Engineer: The target is PsbP domain-containing protein 1, chloroplastic, from Arabidopsis thaliana: STPVFREYIDTFDGYSFKYPQNWIQVRGAGADIFFRDPVVLDENLSVEFSSPSSSNYTSLEDLGSPEEVGKRVLRQYLTEFMSTRLGVKRQANILSTSSRVADDGKLYYQVEVNIKSYANNNELAVMPQDRVARLEWNRRYLAVLGVENDRLYSIRLQTPEKVFLEEEKDLRRVMDSFRVEKI

The starting minibinder is: EELVVVYTKEDMSEVLSKIGEKYRVDDYDFEYKLKEDISKKIEVKDDDGTTYYVDKIEKEDGLFFLYAKKN

Modelled complex:
């Protein structure tokens, strides 16, 4: 069945999106907004944006093509928290990069990637043959980017790959609802 | 569809060793050779065993990003 969706509207920072009502907002997570699914521990959504005082984004095309932006987004995701873990390897696929004009008449870039992270458990292995890289997690990431108020906004969703196969329609509805507005 | 793999310096040394000893480098020569055209000699595989061929390598924050495509 289709979940009930709520709308999050931030008129101060100029963005909005729709989300399933059972998601929980988490404060102090470092992003401007952070939501997570209370059941699927590795499923969460966040919004970040640039400061006009540190950057001046007048159009999304100034960043390059969707493909160029997608590679930049992927590099950011691949490196998150890698410096805190020894023996972690990551492998990724860029599944889709595209642009879309939404019903507000504004251009958005859409990026979809899969990332796999492998951990080496050698510190616990007694025998050399037990030292193998093991899949730690396999995630789907979706991102939508937009420019308004001289800011670059991004909304990011991550979820386990297996969950994405089951929840794709609902999760794409979240990502498709992202809008940026003048403040 | 493009596959991206992230390697440490040790991973890169191991890979270079497997493809040929003339590209086994000290730290300085290794970084220089990596930026020229060594990428064309490196293959990576995904979990399904599909082979991808590296066409670009970027270094950032002490990590190597290998960008690979199918033929």
């Amino acid at each position: 069945s289709t979940p009930v969706f709520r709308e999050y509207i931030d008129t101060f920072d100029g963005y909005s999106f729709k989300y399933p009502q059972n998601w929980i907002q988490v404060r102090g997570a470092g992003a401007d907004i952070f939501f997570r699914d209370p059941v699927v521990l590795d499923e969460n959504l966040s919004v970040e944006f640039s400061s006009p005082s540190s950057s001046n984004y007048t159009s999304l095309e100034d960043l390059g093509s969707p493909e160029e932006v997608g590679k930049r987004v992927l590099r950011q995701y691949l490196t998150e928290f890698m410096s805190t873990r020894l023996g972690v390897k990551r492998q990724a696929n860029i599944l889709s990069t595209s642009s879309r004009v939404a019903d507000d008449g504004k251009l958005y870039y859409q990026v979809e990637v899969n990332i796999k992270s492998y951990a080496n458990n050698n510190e616990l292995a007694v025998m050399p043959q037990d030292r193998v890289a093991r899949l730690e997690w396999n995630r789907r990431y979706l991102a939508v980017l937009g420019v308004e108020n001289d800011r670059l906004y991004s909304i990011r969703l991550q979820t386990p790959e297996k969950v994405f196969l089951e929840e794709e329609k609902d999760l794409r509805r979240v990502m498709d609802s992202f809008r940026v507005e003048k403040i | 569809e493009e596959l991206v793999v992230v390697y440490t310096k040790e991973d890169m040394s191991e890979v270079l060793s497997k493809i040929g000893e003339k590209y086994r480098v000290d730290d300085y020569d290794f970084e220089y050779k990596l930026k020229e055209d060594i990428s064309k000699k490196i293959e990576v595989k995904d979990d399904d065993g599909t082979t991808y061929y590296v066409d670009k390598i970027e270094k950032e924050d002490g990590l190597f990003f290998l960008y690979a495509k199918k033929n």

Analyst: Every structure and outcome discussed here is a computational prediction rather than a measurement.

Engineer: What happens on changing binder glutamate 1 to phenylalanine and valine 4 to glutamate?

Analyst: Glu1 hydrogen-bonds to target Asn93. Val4, on the first strand, rests against target Leu74 and Leu78 and pairs backbones with Ala92. The variant is predicted to be damaging and has no reliable pose. A charge beside those leucines is a plausible cause, though neither replacement is isolated.

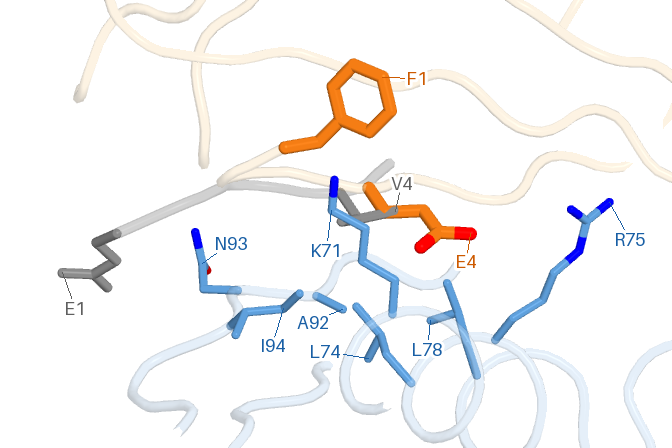
Valine 4 to glutamate and glutamate 1 to phenylalanine, with old side chains gray, new ones orange, and target residues including Leu74, Leu78 and Asn93 blue. In every panel, a dashed line is a polar contact in that particular model; the text counts only contacts that most of the models share.

Engineer: What about valine 4 to isoleucine, threonine 8 to asparagine, aspartate 11 to asparagine and lysine 33 to tyrosine?

Analyst: Val4 meets the target leucines and Asp11 forms a salt bridge with target Lys89, while Thr8 and Lys33 lack steady contacts. Predicted binding is essentially unchanged, so the starting design remains the baseline. The new contacts are too uncertain to interpret.

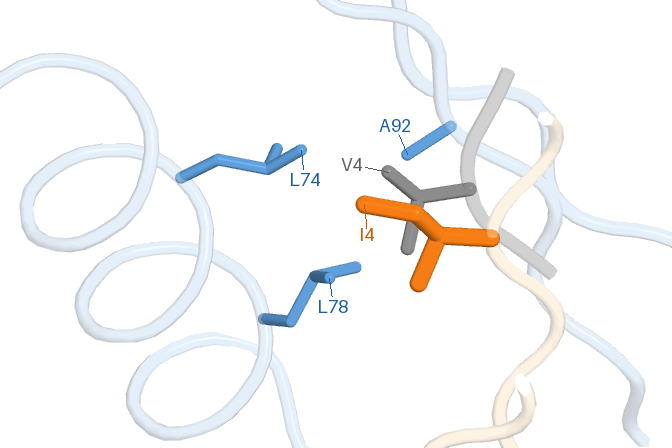
Valine 4 to isoleucine, beside target Leu74, Leu78 and Ala92.

Engineer: And valine 4 to isoleucine with valine 6 to glutamine, glutamate 36 to aspartate and glutamate 58 to aspartate?

Analyst: Along the strand from Val4, Val6 touches target Leu78 and Met82 and pairs backbones with Arg90. Glu58 bridges to target Arg75, and Glu36 has no steady partner. The result is a predicted loss, without a dependable structure. Glutamine may be too polar for that patch, or aspartate too short for the bridge.

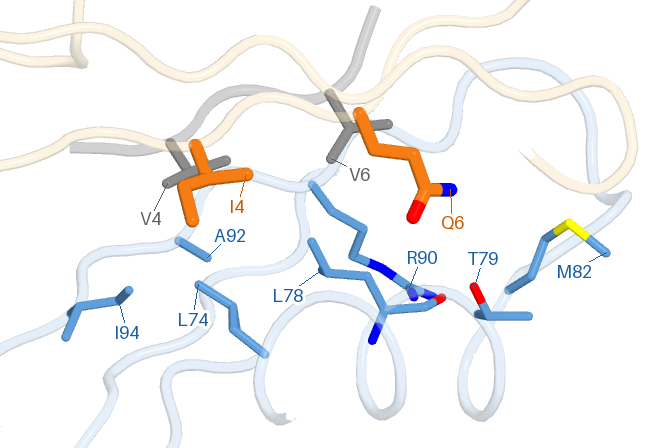
Valine 4 to isoleucine and valine 6 to glutamine, near target Leu74, Leu78 and Met82.

Engineer: Suppose valine 4 to isoleucine comes with lysine 45 to glutamate?

Analyst: Val4 covers the target leucines, and Lys45, on the second strand, makes a backbone hydrogen bond to target Gln91. The pair is predicted to be tolerated but is not kept. The pose is uncertain, although a backbone bond need not depend on side-chain charge.

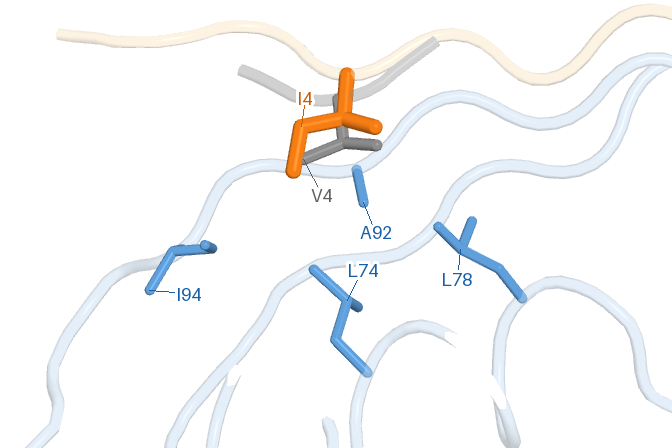
Valine 4 to isoleucine, with target Leu74, Leu78 and Ile94.

Engineer: How do glutamate 1 to serine and tyrosine 67 to tryptophan fare?

Analyst: Glu1 bonds to target Asn93, and Tyr67, on the fourth strand, grazes target Lys71 and Arg75. Predicted binding is about the same, and the baseline stays. Ser1 only brushes the target. Trp67 settles against target Lys71 and Leu74, but binder Leu3, Val4 and Phe65 lose contacts, so gains and losses may cancel.

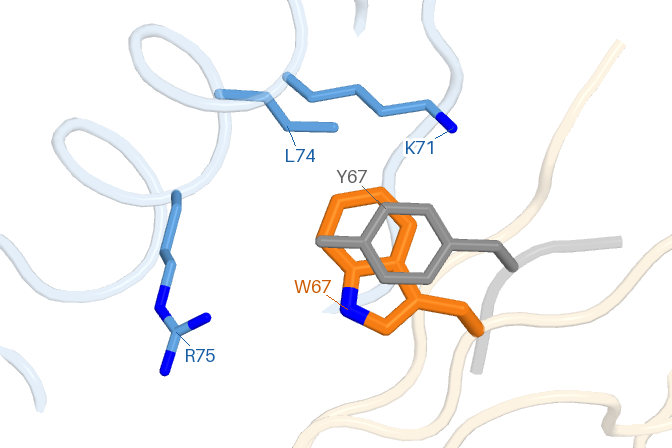
Tyrosine 67 to tryptophan, beside target Lys71, Leu74 and Arg75.

Engineer: What of leucine 3 to tyrosine and lysine 45 to glutamine?

Analyst: Both original residues meet target Gln91, Leu3 by packing and Lys45 by a backbone bond. Predicted binding is reduced. With no trustworthy pose, crowding by the tyrosine ring is only a guess.

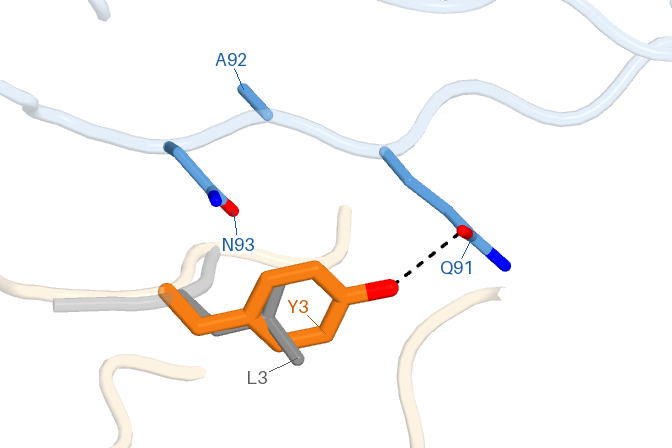
Leucine 3 to tyrosine, near target Gln91 and Asn93.

Engineer: And glutamate 2 to phenylalanine with glutamate 60 to aspartate?

Analyst: Glu2 forms a salt bridge with target Lys71 and pairs backbones with Ile94, while Glu60 bridges to target Arg75. This is probably a predicted loss. The geometry is unresolved, but removing one acid and shortening another could weaken the pairing with these basic residues.

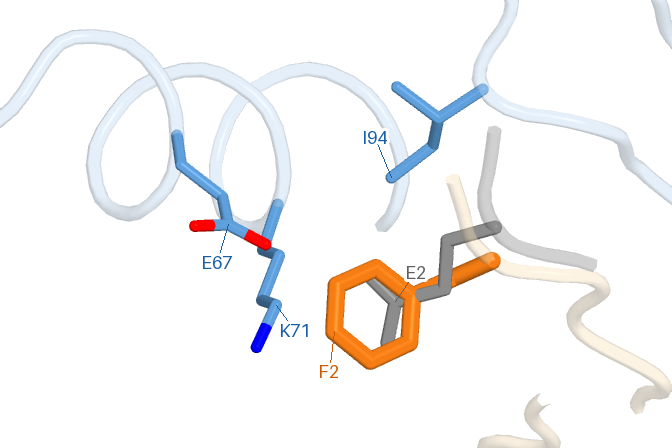
Glutamate 2 to phenylalanine, with target Glu67, Lys71 and Ile94.

Engineer: What follows from valine 4 to isoleucine, valine 6 to glutamate, lysine 22 to leucine and lysine 56 to serine?

Analyst: The valines cover target Leu74, Leu78 and Met82, and neither lysine has a steady contact. The combination is predicted to be damaging. No clear pose emerges, but a charge at position 6 would plausibly suit that nonpolar surface poorly.

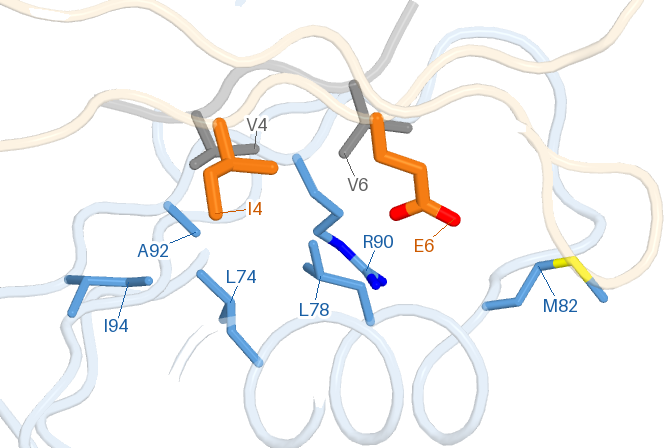
Valine 4 to isoleucine and valine 6 to glutamate, near target Leu74, Leu78 and Met82.

Engineer: How about valine 6 to alanine with serine 13 to lysine?

Analyst: Val6 lies against target Leu78 and Met82, while Ser13, in the first helix, has no lasting contact. Predicted binding is reduced. The binder cannot be placed reliably, and either replacement could be responsible.

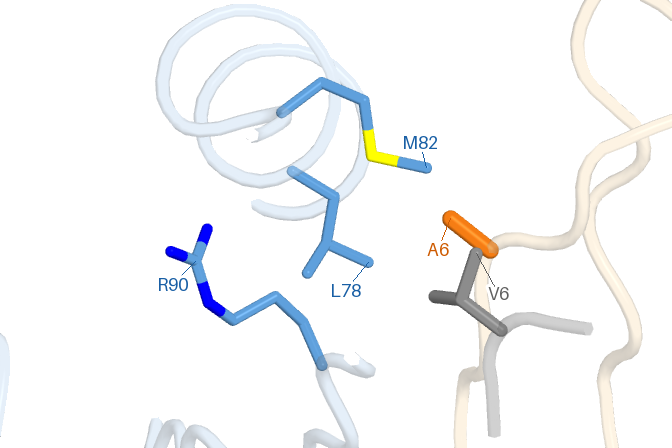
Valine 6 to alanine, beside target Leu78, Met82 and Arg90.

Engineer: And aspartate 47 to isoleucine with leucine 63 to glutamate?

Analyst: Asp47, in a loop, bridges to target Lys116 and hydrogen-bonds to Tyr118. Binder Leu63 leans on target Thr79. Predicted binding is probably reduced, with no firm pose. Isoleucine cannot make those polar bonds, and glutamate may be a poor substitute for nonpolar packing.

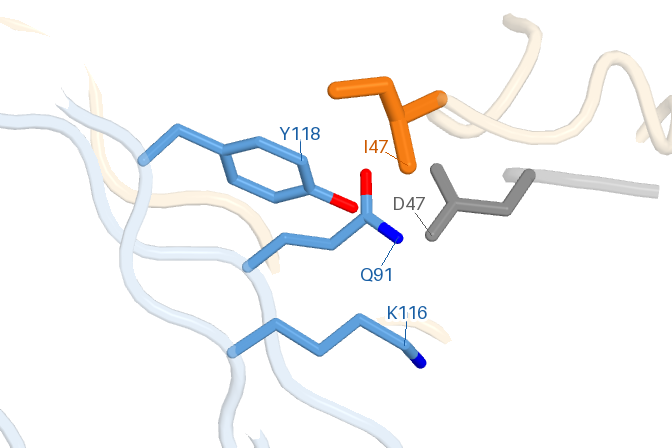
Aspartate 47 to isoleucine, near target Gln91, Lys116 and Tyr118.

Engineer: What do glutamate 2 to isoleucine and valine 4 to leucine do?

Analyst: Glu2 pairs with target Lys71, and Val4 sits on the target leucines. They give a predicted loss and an uncertain structure. The missing charge may matter, as may leucine's weaker preference for strands.

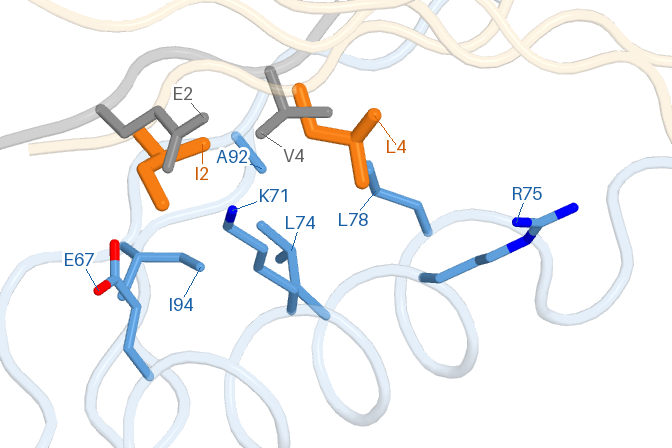
Valine 4 to leucine and glutamate 2 to isoleucine, with target Lys71, Leu74 and Leu78.

Engineer: What about valine 4 to isoleucine with aspartate 11 to asparagine?

Analyst: Val4 touches target Leu74 and Leu78, and Asp11 bridges to target Lys89. There is a slight predicted gain, making this the baseline. Ile4 keeps the backbone bond to target Ala92 but loses the leucine packing, and Asn11 only skims the target. Binder Tyr7 now meets target Lys89, and binder Glu14 bridges to target Arg131, perhaps outweighing the losses. Neither replacement can be credited alone.

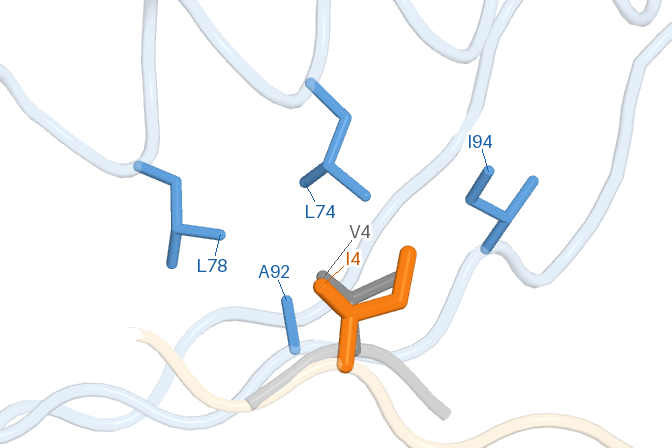
Valine 4 to isoleucine, near target Leu74, Leu78 and Ala92.

Engineer: Now tyrosine 7 to leucine, glutamate 10 to aspartate, asparagine 11 to glutamate and glutamate 58 to lysine?

Analyst: Tyr7 rests on target Lys89, Glu10 and Asn11 brush the target around Gly87, and Glu58 bridges to target Arg75. Predicted binding is greatly reduced. No pose is dependable, but repulsion between the new lysine and that arginine is one candidate explanation.

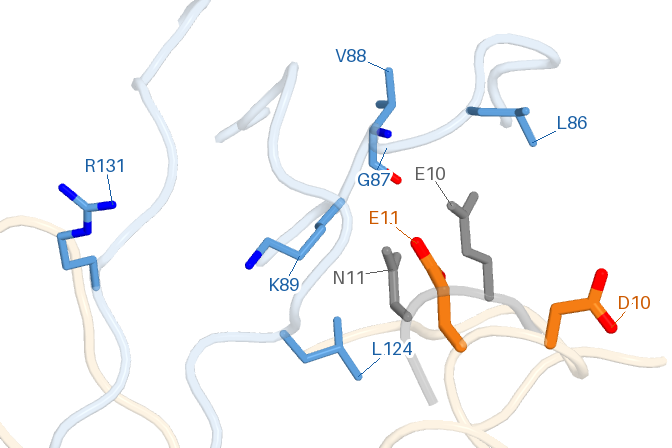
Asparagine 11 to glutamate and glutamate 10 to aspartate, with target Leu86, Lys89 and Arg131.

Engineer: And threonine 8 to asparagine with arginine 24 to lysine?

Analyst: Both sit in loops, where Thr8 grazes target Met82 and Val88 and Arg24 has no steady partner. The variant is predicted to be slightly damaging. Its contacts are too uncertain to explain why.

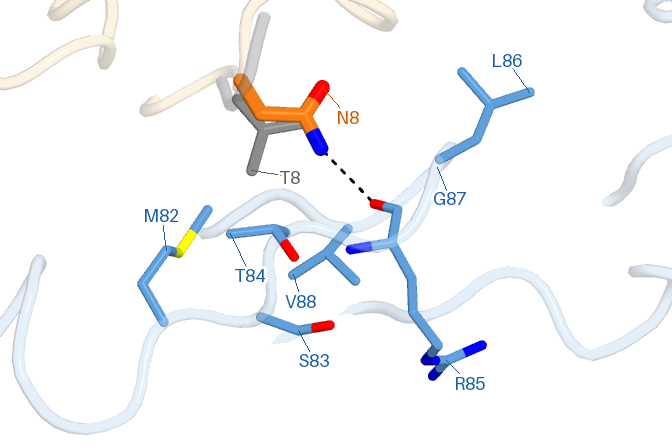
Threonine 8 to asparagine, beside the target stretch from Met82 to Val88.

Engineer: How do threonine 8 to proline and tyrosine 23 to proline fare?

Analyst: Thr8 lightly touches target Met82 and Val88, and Tyr23 makes no stable contact. The prolines are predicted to be tolerated, leaving the baseline in place. Pro8 grazes target Val88 and Pro23 stays uninvolved. Their loop locations may accommodate proline's rigidity.

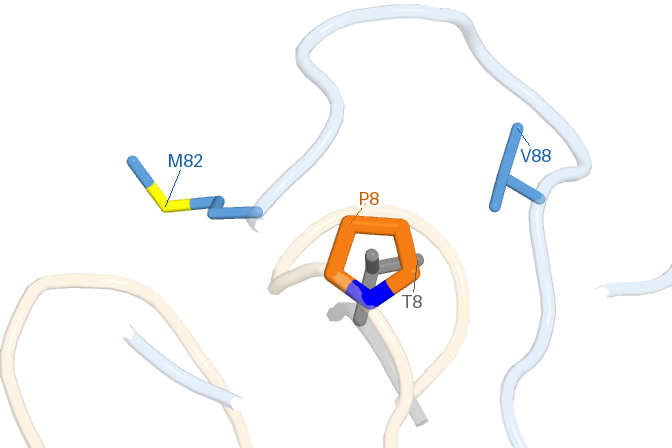
Threonine 8 to proline, near target Met82 and Val88.

Engineer: What of valine 6 to alanine, threonine 8 to asparagine, lysine 18 to glutamate and leucine 63 to isoleucine?

Analyst: Val6 contacts target Leu78, Met82 and Arg90, Thr8 grazes target Met82 and Val88, and Leu63 touches target Thr79 and Met82. Lys18 has no steady contact. The set is predicted to be advantageous and becomes the baseline. Ala6 and Ile63 preserve the old contacts, and Glu18 remains unengaged. Asn8 packs against target Met82 and hydrogen-bonds to the backbone of Met82, Arg85 and Val88, possibly anchoring that loop. Yet Ala6 and Asn8 each appear in earlier predicted losses, so context seems to matter.

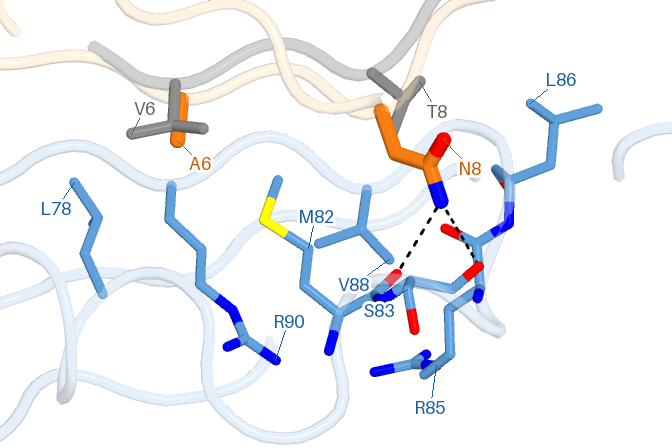
Valine 6 to alanine and threonine 8 to asparagine, with target Leu78, Met82, Arg85 and Val88.

Engineer: And leucine 3 to threonine, glutamate 10 to leucine, tyrosine 52 to asparagine and glutamate 60 to aspartate?

Analyst: Leu3 lies on target Gln91, while Glu10 and Tyr52 brush target Leu86 and Asn93, respectively. Glu60 packs against and bridges to target Arg75. The predicted loss is large, with no credible pose. Both variants carrying Asp60 tend downward, suggesting that reach matters, but neither isolates it.

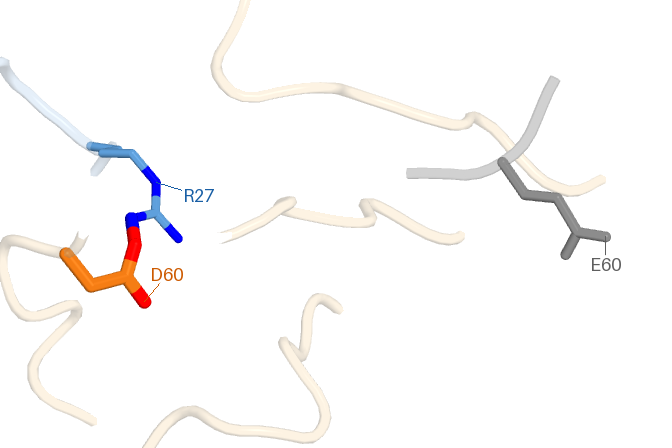
Glutamate 60 to aspartate, with the old binder laid onto the new pose and target Arg27 drawn.

Engineer: What about lysine 59 to valine and lysine 70 to proline?

Analyst: These lysines, on the third and fourth strands, have no steady target contact. Predicted binding is improved, and both replacements are kept. Neither new residue engages the target. Elsewhere, binder Asn11 gains contacts with target Arg85 and Leu86, and binder Glu14 regains its salt bridge while Glu2 loses its own. The contacts give no direct explanation, though a subtle shift in the fold is possible.

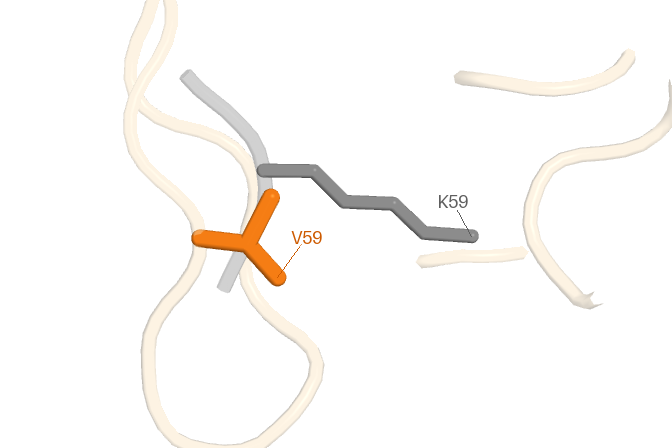
Lysine 59 to valine, with no target residue close enough to draw.

Engineer: Which design is best overall?

Analyst: That variant, carrying Ile4, Ala6, Asn8, Asn11, Glu18, Val59, Ile63 and Pro70. Its predicted binding is greatly improved over the start, with moderate confidence in the interface: EELIVAYNKENMSEVLSEIGEKYRVDDYDFEYKLKEDISKKIEVKDDDGTTYYVDKIEVEDGIFFLYAKPN

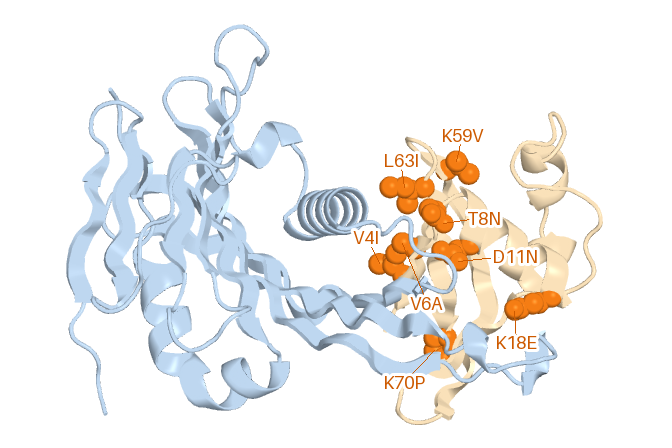
The final complex, with the target pale blue, the binder pale orange and side chains that differ from the start as orange spheres.

Engineer: What does this target want from a binder?

Analyst: The predictions favor a strand whose positions 4 and 6 pair backbones with target Ala92 and Arg90. Nonpolar side chains suit it: valine or isoleucine at 4, and valine or, in some contexts, alanine at 6. Binder Leu3 covers target Gln91, and binder Val5 and Tyr7 cover target Lys89.

In the best model, asparagines at 8 and 11 bond to the target backbone between Ser83 and Val88. Hydrophobic residues at 63 and 65 cover target Leu78, Thr79 and Met82. Glutamates at 58 and 60 pair with target Arg75, binder Glu14 with target Arg131, and binder Asp47 with target Tyr118.

The predictions disfavor charged or polar residues at 4 and 6, shortening or reversing the acids facing target Arg75, and replacing binder Leu3. Each warning is an inference from replacements made together.